User: Here are a target, the SMODS and SLOG-associating 2TM effector domain-containing protein from Gammaproteobacteria, and a 63-residue minibinder.

Target sequence: MSAREYSTEQAEHFKKKADHNKIESLWCFRIIMLSTLSAPLLVSLNEGIFYAKVLPSIFSAVAAFCTAWLQLRKPQELWSIYRNAQRQIEMQITHFDFNVAEYTGLDENKANEQLALNVSNLVLETNNRWTKNVPNPSNLKIESN

Starting design: DDDEEEAKELSDEFQSLVNRIISIQVRYIFFGDGDDEEETKEELLSLQFERVKVYKELAELMQ

Predicted complex (target, then binder):
């Protein structure tokens, strides 16, 4: 596998991850909007206790749950992380193809090694950013002794 | 780059607007109509229009 093929596969990998999180984020936003828009409409109909109080409360609870989900899983932020990783890898491929920046004056073997190093570092950095966005237990054992 | 940062800011603004809308709706549903019922409905409508605007900008950036 050439360094360029490796880099292209990693860029596509992160593109797929970004697209998954984009879809999740947009559906959450749509569900929230529909739920919170429907509640005032039901209250305005004034057709009884069920439509004026019970059903709007259920829609508000659905919206609150989806909002909490967005804050816990943060799919929009994951989309941003993966899209940024994809774009940085594509930039490295472009710099490699045109022999600019870090690839200036390198022979083919050294340019391939530099590309593989840069892209593998970007993959590692992206995985580290993902780890930081995952909620951790609030357990600070260092101070409890 | 700038697009990803702007998307995060729009997502945070969207969620902030949702929290304000839900807070108003819960107060109205459980604590009843005060003297300010029409003012509360106007505030809620204004927030919902602002949220639609934020959603449109966010969806455009993420496509």

How does this design sit on the target?

Reply: Every structure and binding effect here comes from computation, not measurement. The binder lays two helices against a helical, largely hydrophobic surface. Its first helix runs from a polar patch around the target's Gln76, Glu77 and Ser80, past Phe29, Ile32 and Thr36, to Val43 and Pro56. Its second returns along the target's Pro40, Met33 and Arg30, ending near Trp79. Each new design is compared with the incumbent, the best so far, and mutations always refer to the binder.

User: What does L58A do?

Reply: Its predicted effect is strongly negative. The binder's Leu58, in the second helix, rests against the target's Phe29. With alanine, the complex can no longer be modelled reliably, perhaps because a methyl group is too short to cover that ring.

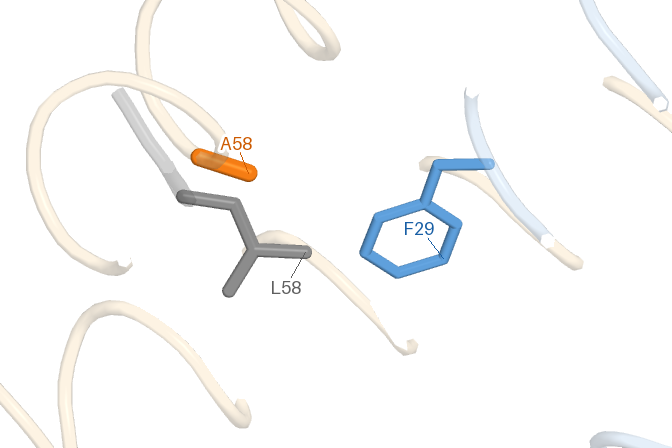
L58A beside the target's Phe29, with the old side chain in gray, the new one in orange and target residues in blue. Each close-up shows one of several predicted models, with close polar atoms joined by dashes; some don't hold up in repeat predictions, and the text doesn't count them.

User: And Q25W, in the first helix?

Reply: The predicted effect is negative. The binder's Gln25 hydrogen-bonds to the backbone of the target's Thr36, and tryptophan leaves the binding mode uncertain. A bulky, rigid ring may fit poorly where a slender amide reaches the main chain.

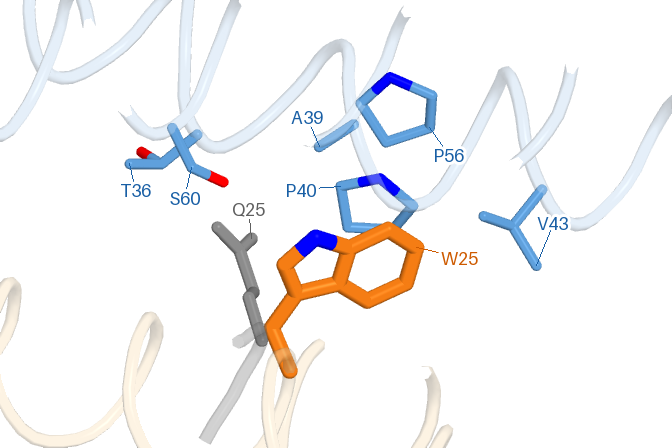
Q25W among the target's Thr36, Ala39, Pro40, Val43, Pro56 and Ser60.

User: What about E4D together with F14H?

Reply: That pair has a strongly negative predicted effect. In the incumbent's first helix, Glu4 lies against the target's Ser80, and Phe14 nestles among its Phe29, Ile32 and Met33. The new design finds no convincing placement. Histidine is smaller and more polar than that greasy patch would seem to suit, but the shortened acid could also contribute.

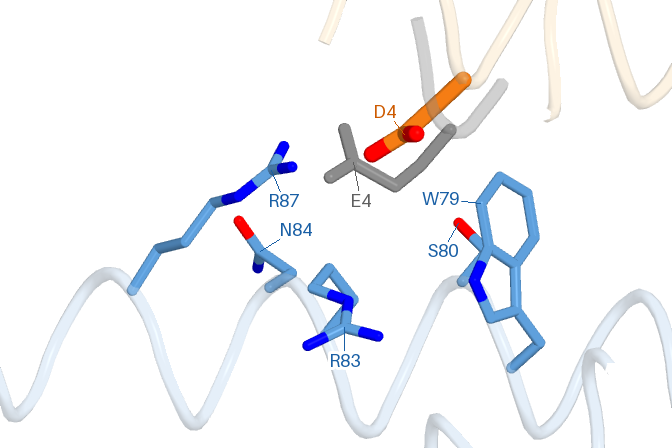
E4D near the target's Trp79, Ser80, Arg83, Asn84 and Arg87.

User: How do D1E and A7N fare together?

Reply: Their predicted effect is negative. At the binder's tip, Asp1 has no lasting contact, while Glu1 grazes the target's Asn84. Ala7 only brushes the target's Gln76 and Trp79, whereas Asn7 presses on both and hydrogen-bonds to Gln76. Farther along, the binder's Gln15 loses the target's Leu70. A new hydrogen bond is thus no guarantee of improvement, though neither mutation can be blamed individually.

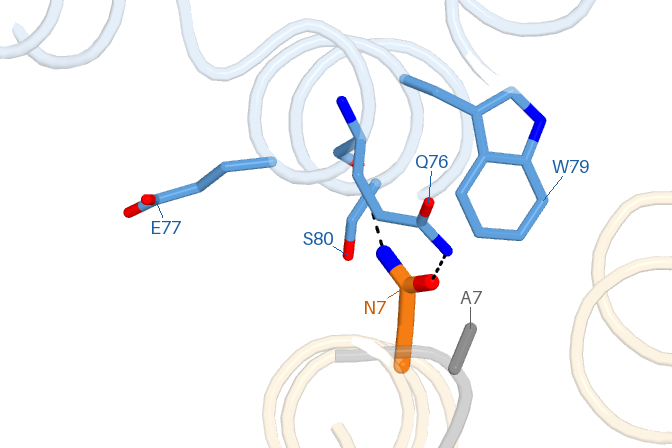
A7N with the target's Gln76, Glu77, Trp79 and Ser80.

User: Suppose Q25L is combined with Y55V.

Reply: The prediction is a strongly negative effect. Leucine cannot make Gln25's side-chain hydrogen bond. In the binder's second helix, Tyr55 spreads over the target's Phe29, Arg30 and Met33 and hydrogen-bonds to Arg30, and valine has neither its reach nor its hydroxyl. No dependable complex emerges, and either loss or both could be responsible.

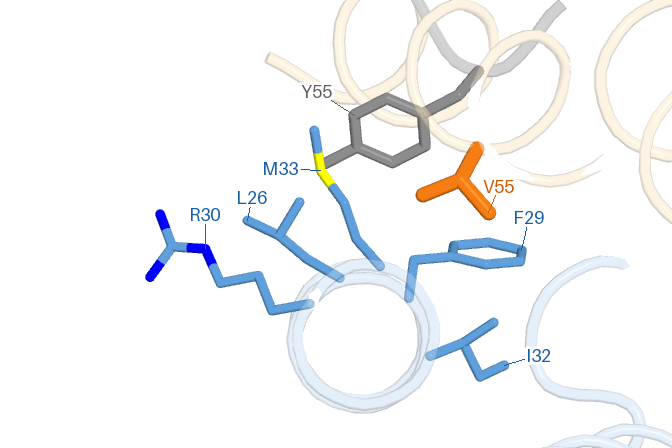
Y55V facing the target's Leu26, Phe29, Arg30, Ile32 and Met33.

User: What happens with F14E alone?

Reply: Again the predicted effect is strongly negative, and the binder's position becomes unclear. Glutamate replaces the ring that sits against the target's Phe29, Ile32 and Met33. This probably costs hydrophobic contact while pushing a charge into a spot with no partner to offset it.

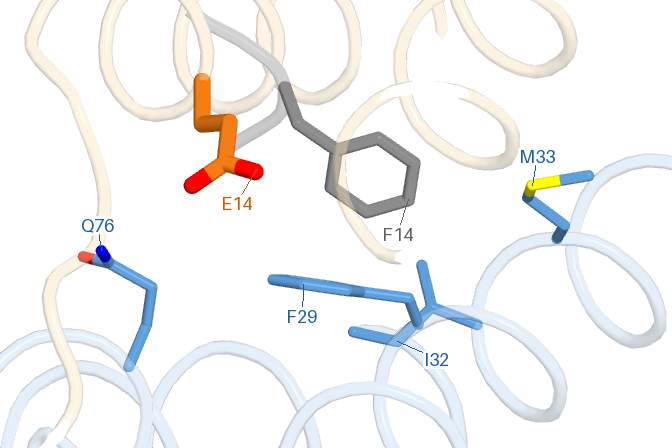
F14E, laid onto the earlier design's pose, with the target's Phe29, Ile32, Met33 and Gln76.

User: And Q25F?

Reply: It has a negative predicted effect. Phenylalanine cannot hydrogen-bond to the target's Thr36 backbone, and the modelled arrangement is doubtful. Taken with tryptophan, this suggests the site prefers a flexible polar side chain to an aromatic one, despite its hydrophobic surroundings.

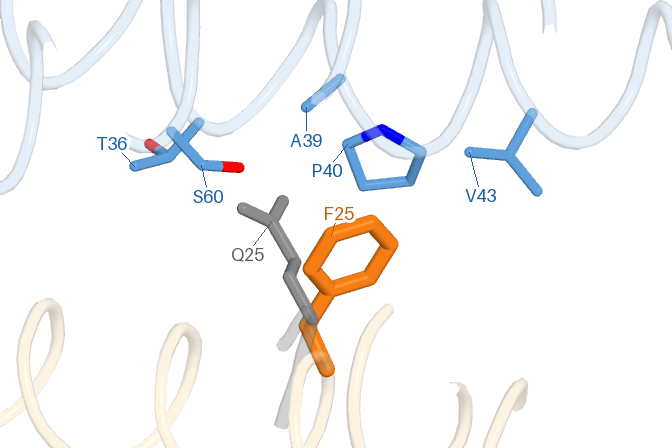
Q25F amid the target's Thr36, Ala39, Pro40, Val43 and Ser60.

User: How about E4W?

Reply: Here the effect is predicted to be negative. Trp4 keeps Glu4's contact with the target's Ser80 and adds Asn84, while the binder's Phe30 now meets the target's Ser57. These gains don't explain the result. Possibly an acid simply suits this polar edge, near the target's Arg83 and Arg87, better than a large ring.

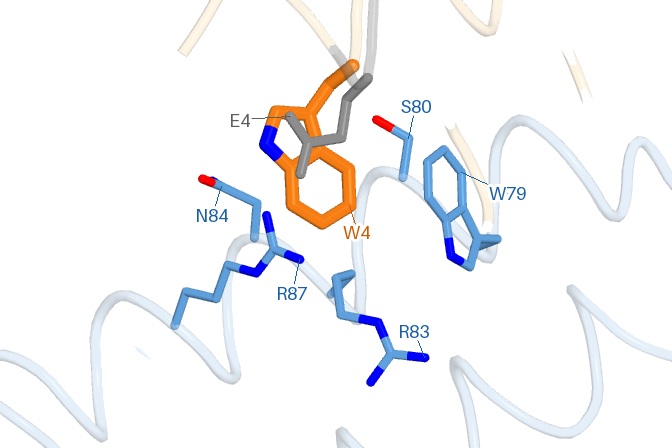
E4W alongside the target's Trp79, Ser80, Arg83, Asn84 and Arg87.

User: What do A7E and M62A do as a pair?

Reply: Their predicted effect is strongly negative. The binder's Met62, near the end of the second helix, leans on the target's Lys22, Gln76 and Trp79, with Ala7 just beside the latter two. The mutant has no trustworthy docked structure. Trimming methionine may leave a gap, and glutamate may crowd the same corner, but the two effects can't be separated.

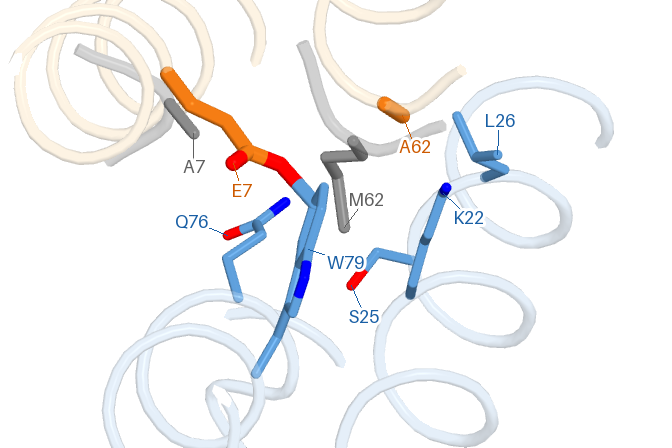
M62A and A7E around the target's Lys22, Ser25, Leu26, Gln76 and Trp79.

User: What does D3E do by itself?

Reply: The predicted effect is neutral, so the starting design remains the incumbent. Asp3, early in the first helix, has no consistent partner, and the longer Glu3 only skims the target's Arg83. Such a glancing contact apparently adds little.

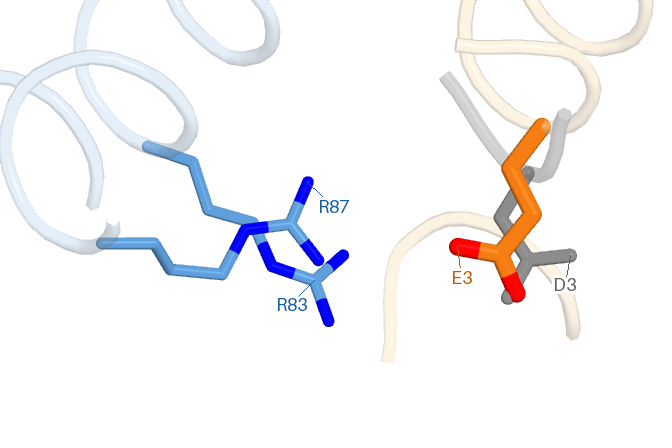
D3E near the target's Arg83 and Arg87.

User: And F14M?

Reply: For this mutation the predicted effect is strongly negative. Phe14's contacts with the target's Phe29, Ile32 and Met33 give way to an unresolved binding mode. Since methionine is also hydrophobic, greasiness alone seems insufficient: the flat, rigid shape of the phenyl ring probably matters.

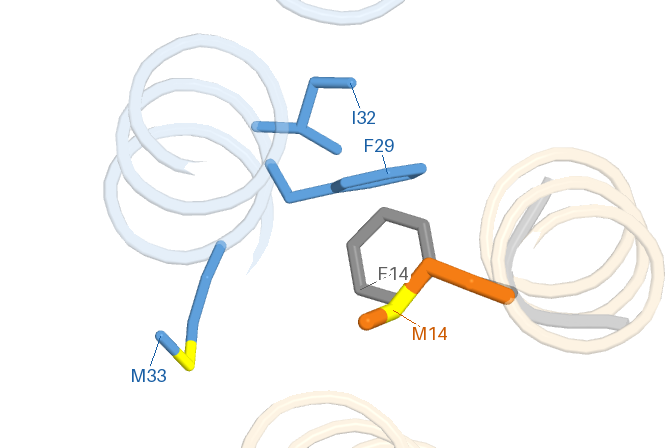
F14M against the target's Phe29, Ile32 and Met33.

User: What about F14Y with L58K?

Reply: A strongly negative effect is predicted. Both original residues touch the target's Phe29, and after the swap the binder cannot be placed with confidence. Tyrosine brings a hydroxyl and lysine a charge to the same nonpolar patch. Either could be harmful, so this doesn't show how tyrosine would fare alone.

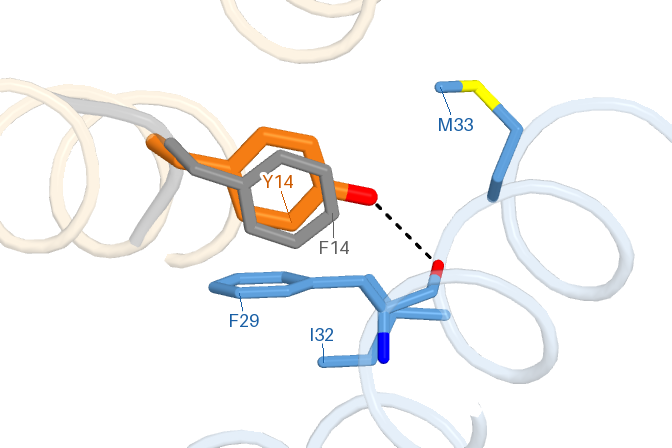
F14Y beside the target's Phe29, Ile32 and Met33.

User: How does V52M, in the second helix, fare?

Reply: Its predicted effect is positive, and this design becomes the incumbent. Val52 hardly reaches the target's Met33, whereas Met52 settles against it. The longer, flexible side chain likely extends the hydrophobic contact already made there by the binder's Phe14 and Tyr55.

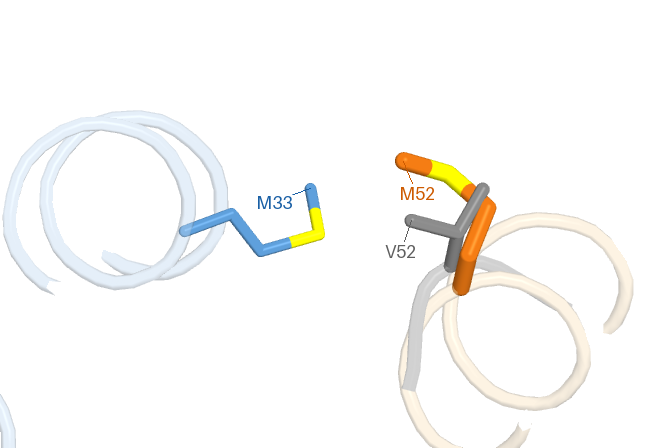
V52M next to the target's Met33.

User: What if D3E and Q15I are added to that?

Reply: The predicted effect is positive, so both join V52M in the new incumbent. Where Asp3 grazed the target's Arg83, Glu3 forms a salt bridge with its Arg87. In the middle of the first helix, Gln15 lay against the target's Leu70, and Ile15 rests on Gln71 instead. The binder's Gln25 also gains contact with the target's Ala39. D3E's earlier neutral result hints that isoleucine matters, but that was without Met52, and Q15I isn't tested alone, so the credit belongs to the pair.

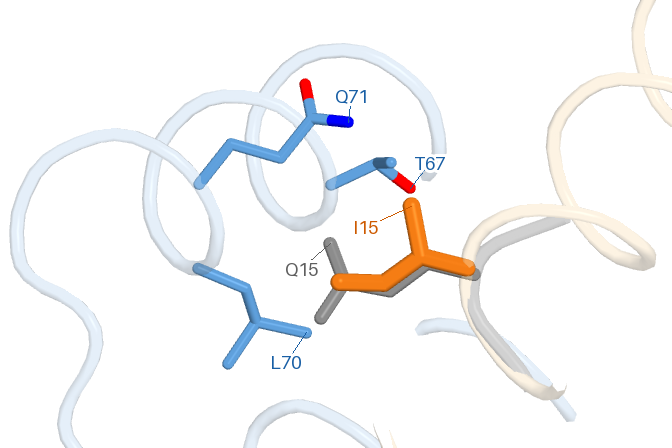
Q15I with the target's Thr67, Leu70 and Gln71.

User: And L44Y on this incumbent?

Reply: That gives a negative predicted effect. Leu44, in the second helix, sits on the target's Pro40. Tyr44 keeps that contact and adds a hydrogen bond to the Thr36 backbone, but the binder's Gln25 loses touch with the target's Ala39 and Pro40. The larger ring may be nudging Gln25 aside, costing more than the new bond returns.

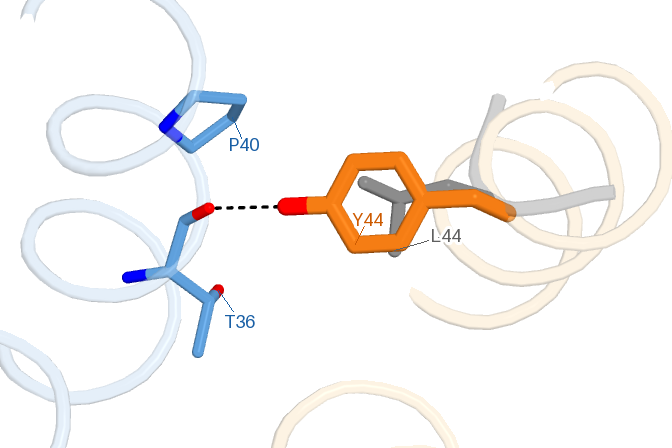
L44Y by the target's Thr36 and Pro40.

User: What does E37K do?

Reply: The effect is predicted to be positive, and E37K is carried forward in the new incumbent. Neither Glu37 nor Lys37, in the second helix, makes a persistent contact with the target, so the interface offers no explanation. The position lies in a very acidic stretch of the binder, where lysine might ease internal repulsion.

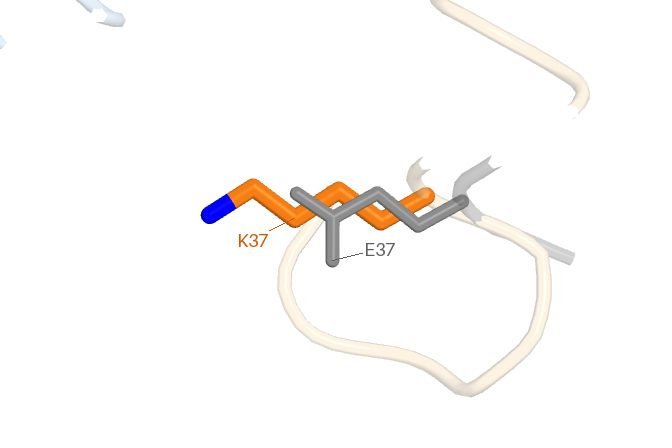
E37K, with no target residue close enough to be drawn.

User: And I29L?

Reply: Its predicted effect is negative, leaving the incumbent in place. Late in the first helix, Ile29 fits against the target's Val43, Lys53 and Pro56, with a backbone hydrogen bond to Lys53. Leu29 retains that bond and the Val43 and Pro56 contacts but no longer lies snugly against Lys53. The two residues are isomers, so the position of the branch seems to matter.

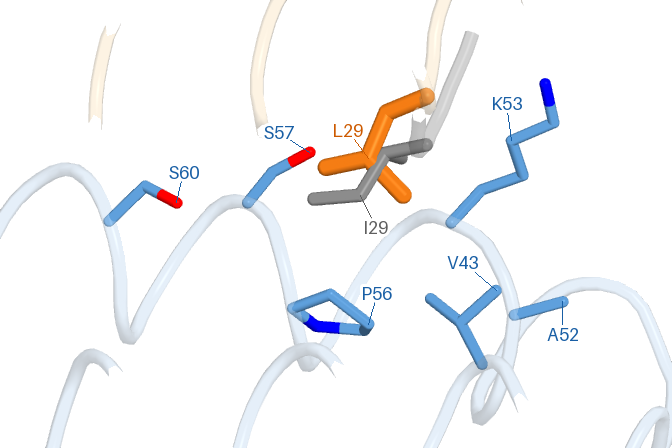
I29L among the target's Val43, Ala52, Lys53, Pro56, Ser57 and Ser60.

User: Which design is best overall, and what does this target want from a binder?

Reply: The best carries D3E, Q15I, E37K and V52M. Its predicted effect relative to the start is strongly positive, and its interface is modelled with confidence.

Final design: DDEEEEAKELSDEFISLVNRIISIQVRYIFFGDGDDKEETKEELLSLQFERMKVYKELAELMQ

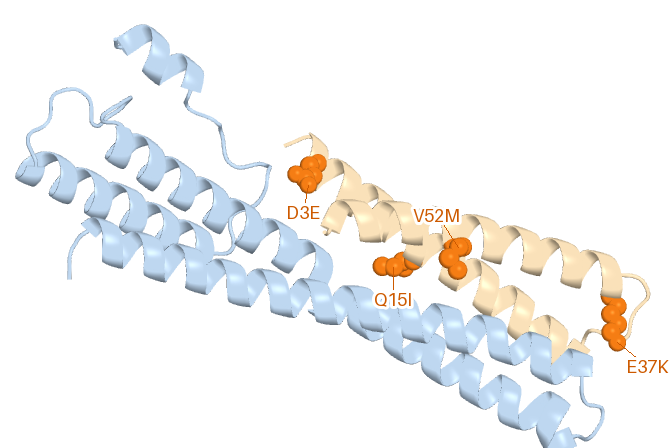
The whole final complex, with the target in pale blue, the binder in pale orange and the side chains that differ from the start as orange spheres.

The predictions favor close hydrophobic cover of the target's Phe29, Ile32 and Met33. On the binder, that means phenylalanine at 14, leucine at 58 and the reach of methionine at 52. Tyr55 and Met62 also look worth keeping, though each is changed only alongside another mutation.

Around the target's Thr36 and Pro40, they favor the binder's slender, polar Gln25, which in the final model hydrogen-bonds to the target's Ser60, with a compact Leu44 nearby and isoleucine at 29. The binder's Val18, Ile21, Ile22 and Tyr28 add hydrophobic contact, and its Gln48 and Arg51 hydrogen-bond to Thr36, but these are untested. Glu3, reaching the target's Arg87, and Ile15 are favored as a pair, and Lys37 is favored away from the interface.

The predictions argue against shrinking or charging the side chains over the target's Phe29, and against large rings at binder positions 4, 25 and 44. An extra contact or hydrogen bond is not enough by itself, especially when a neighbor loses its fit.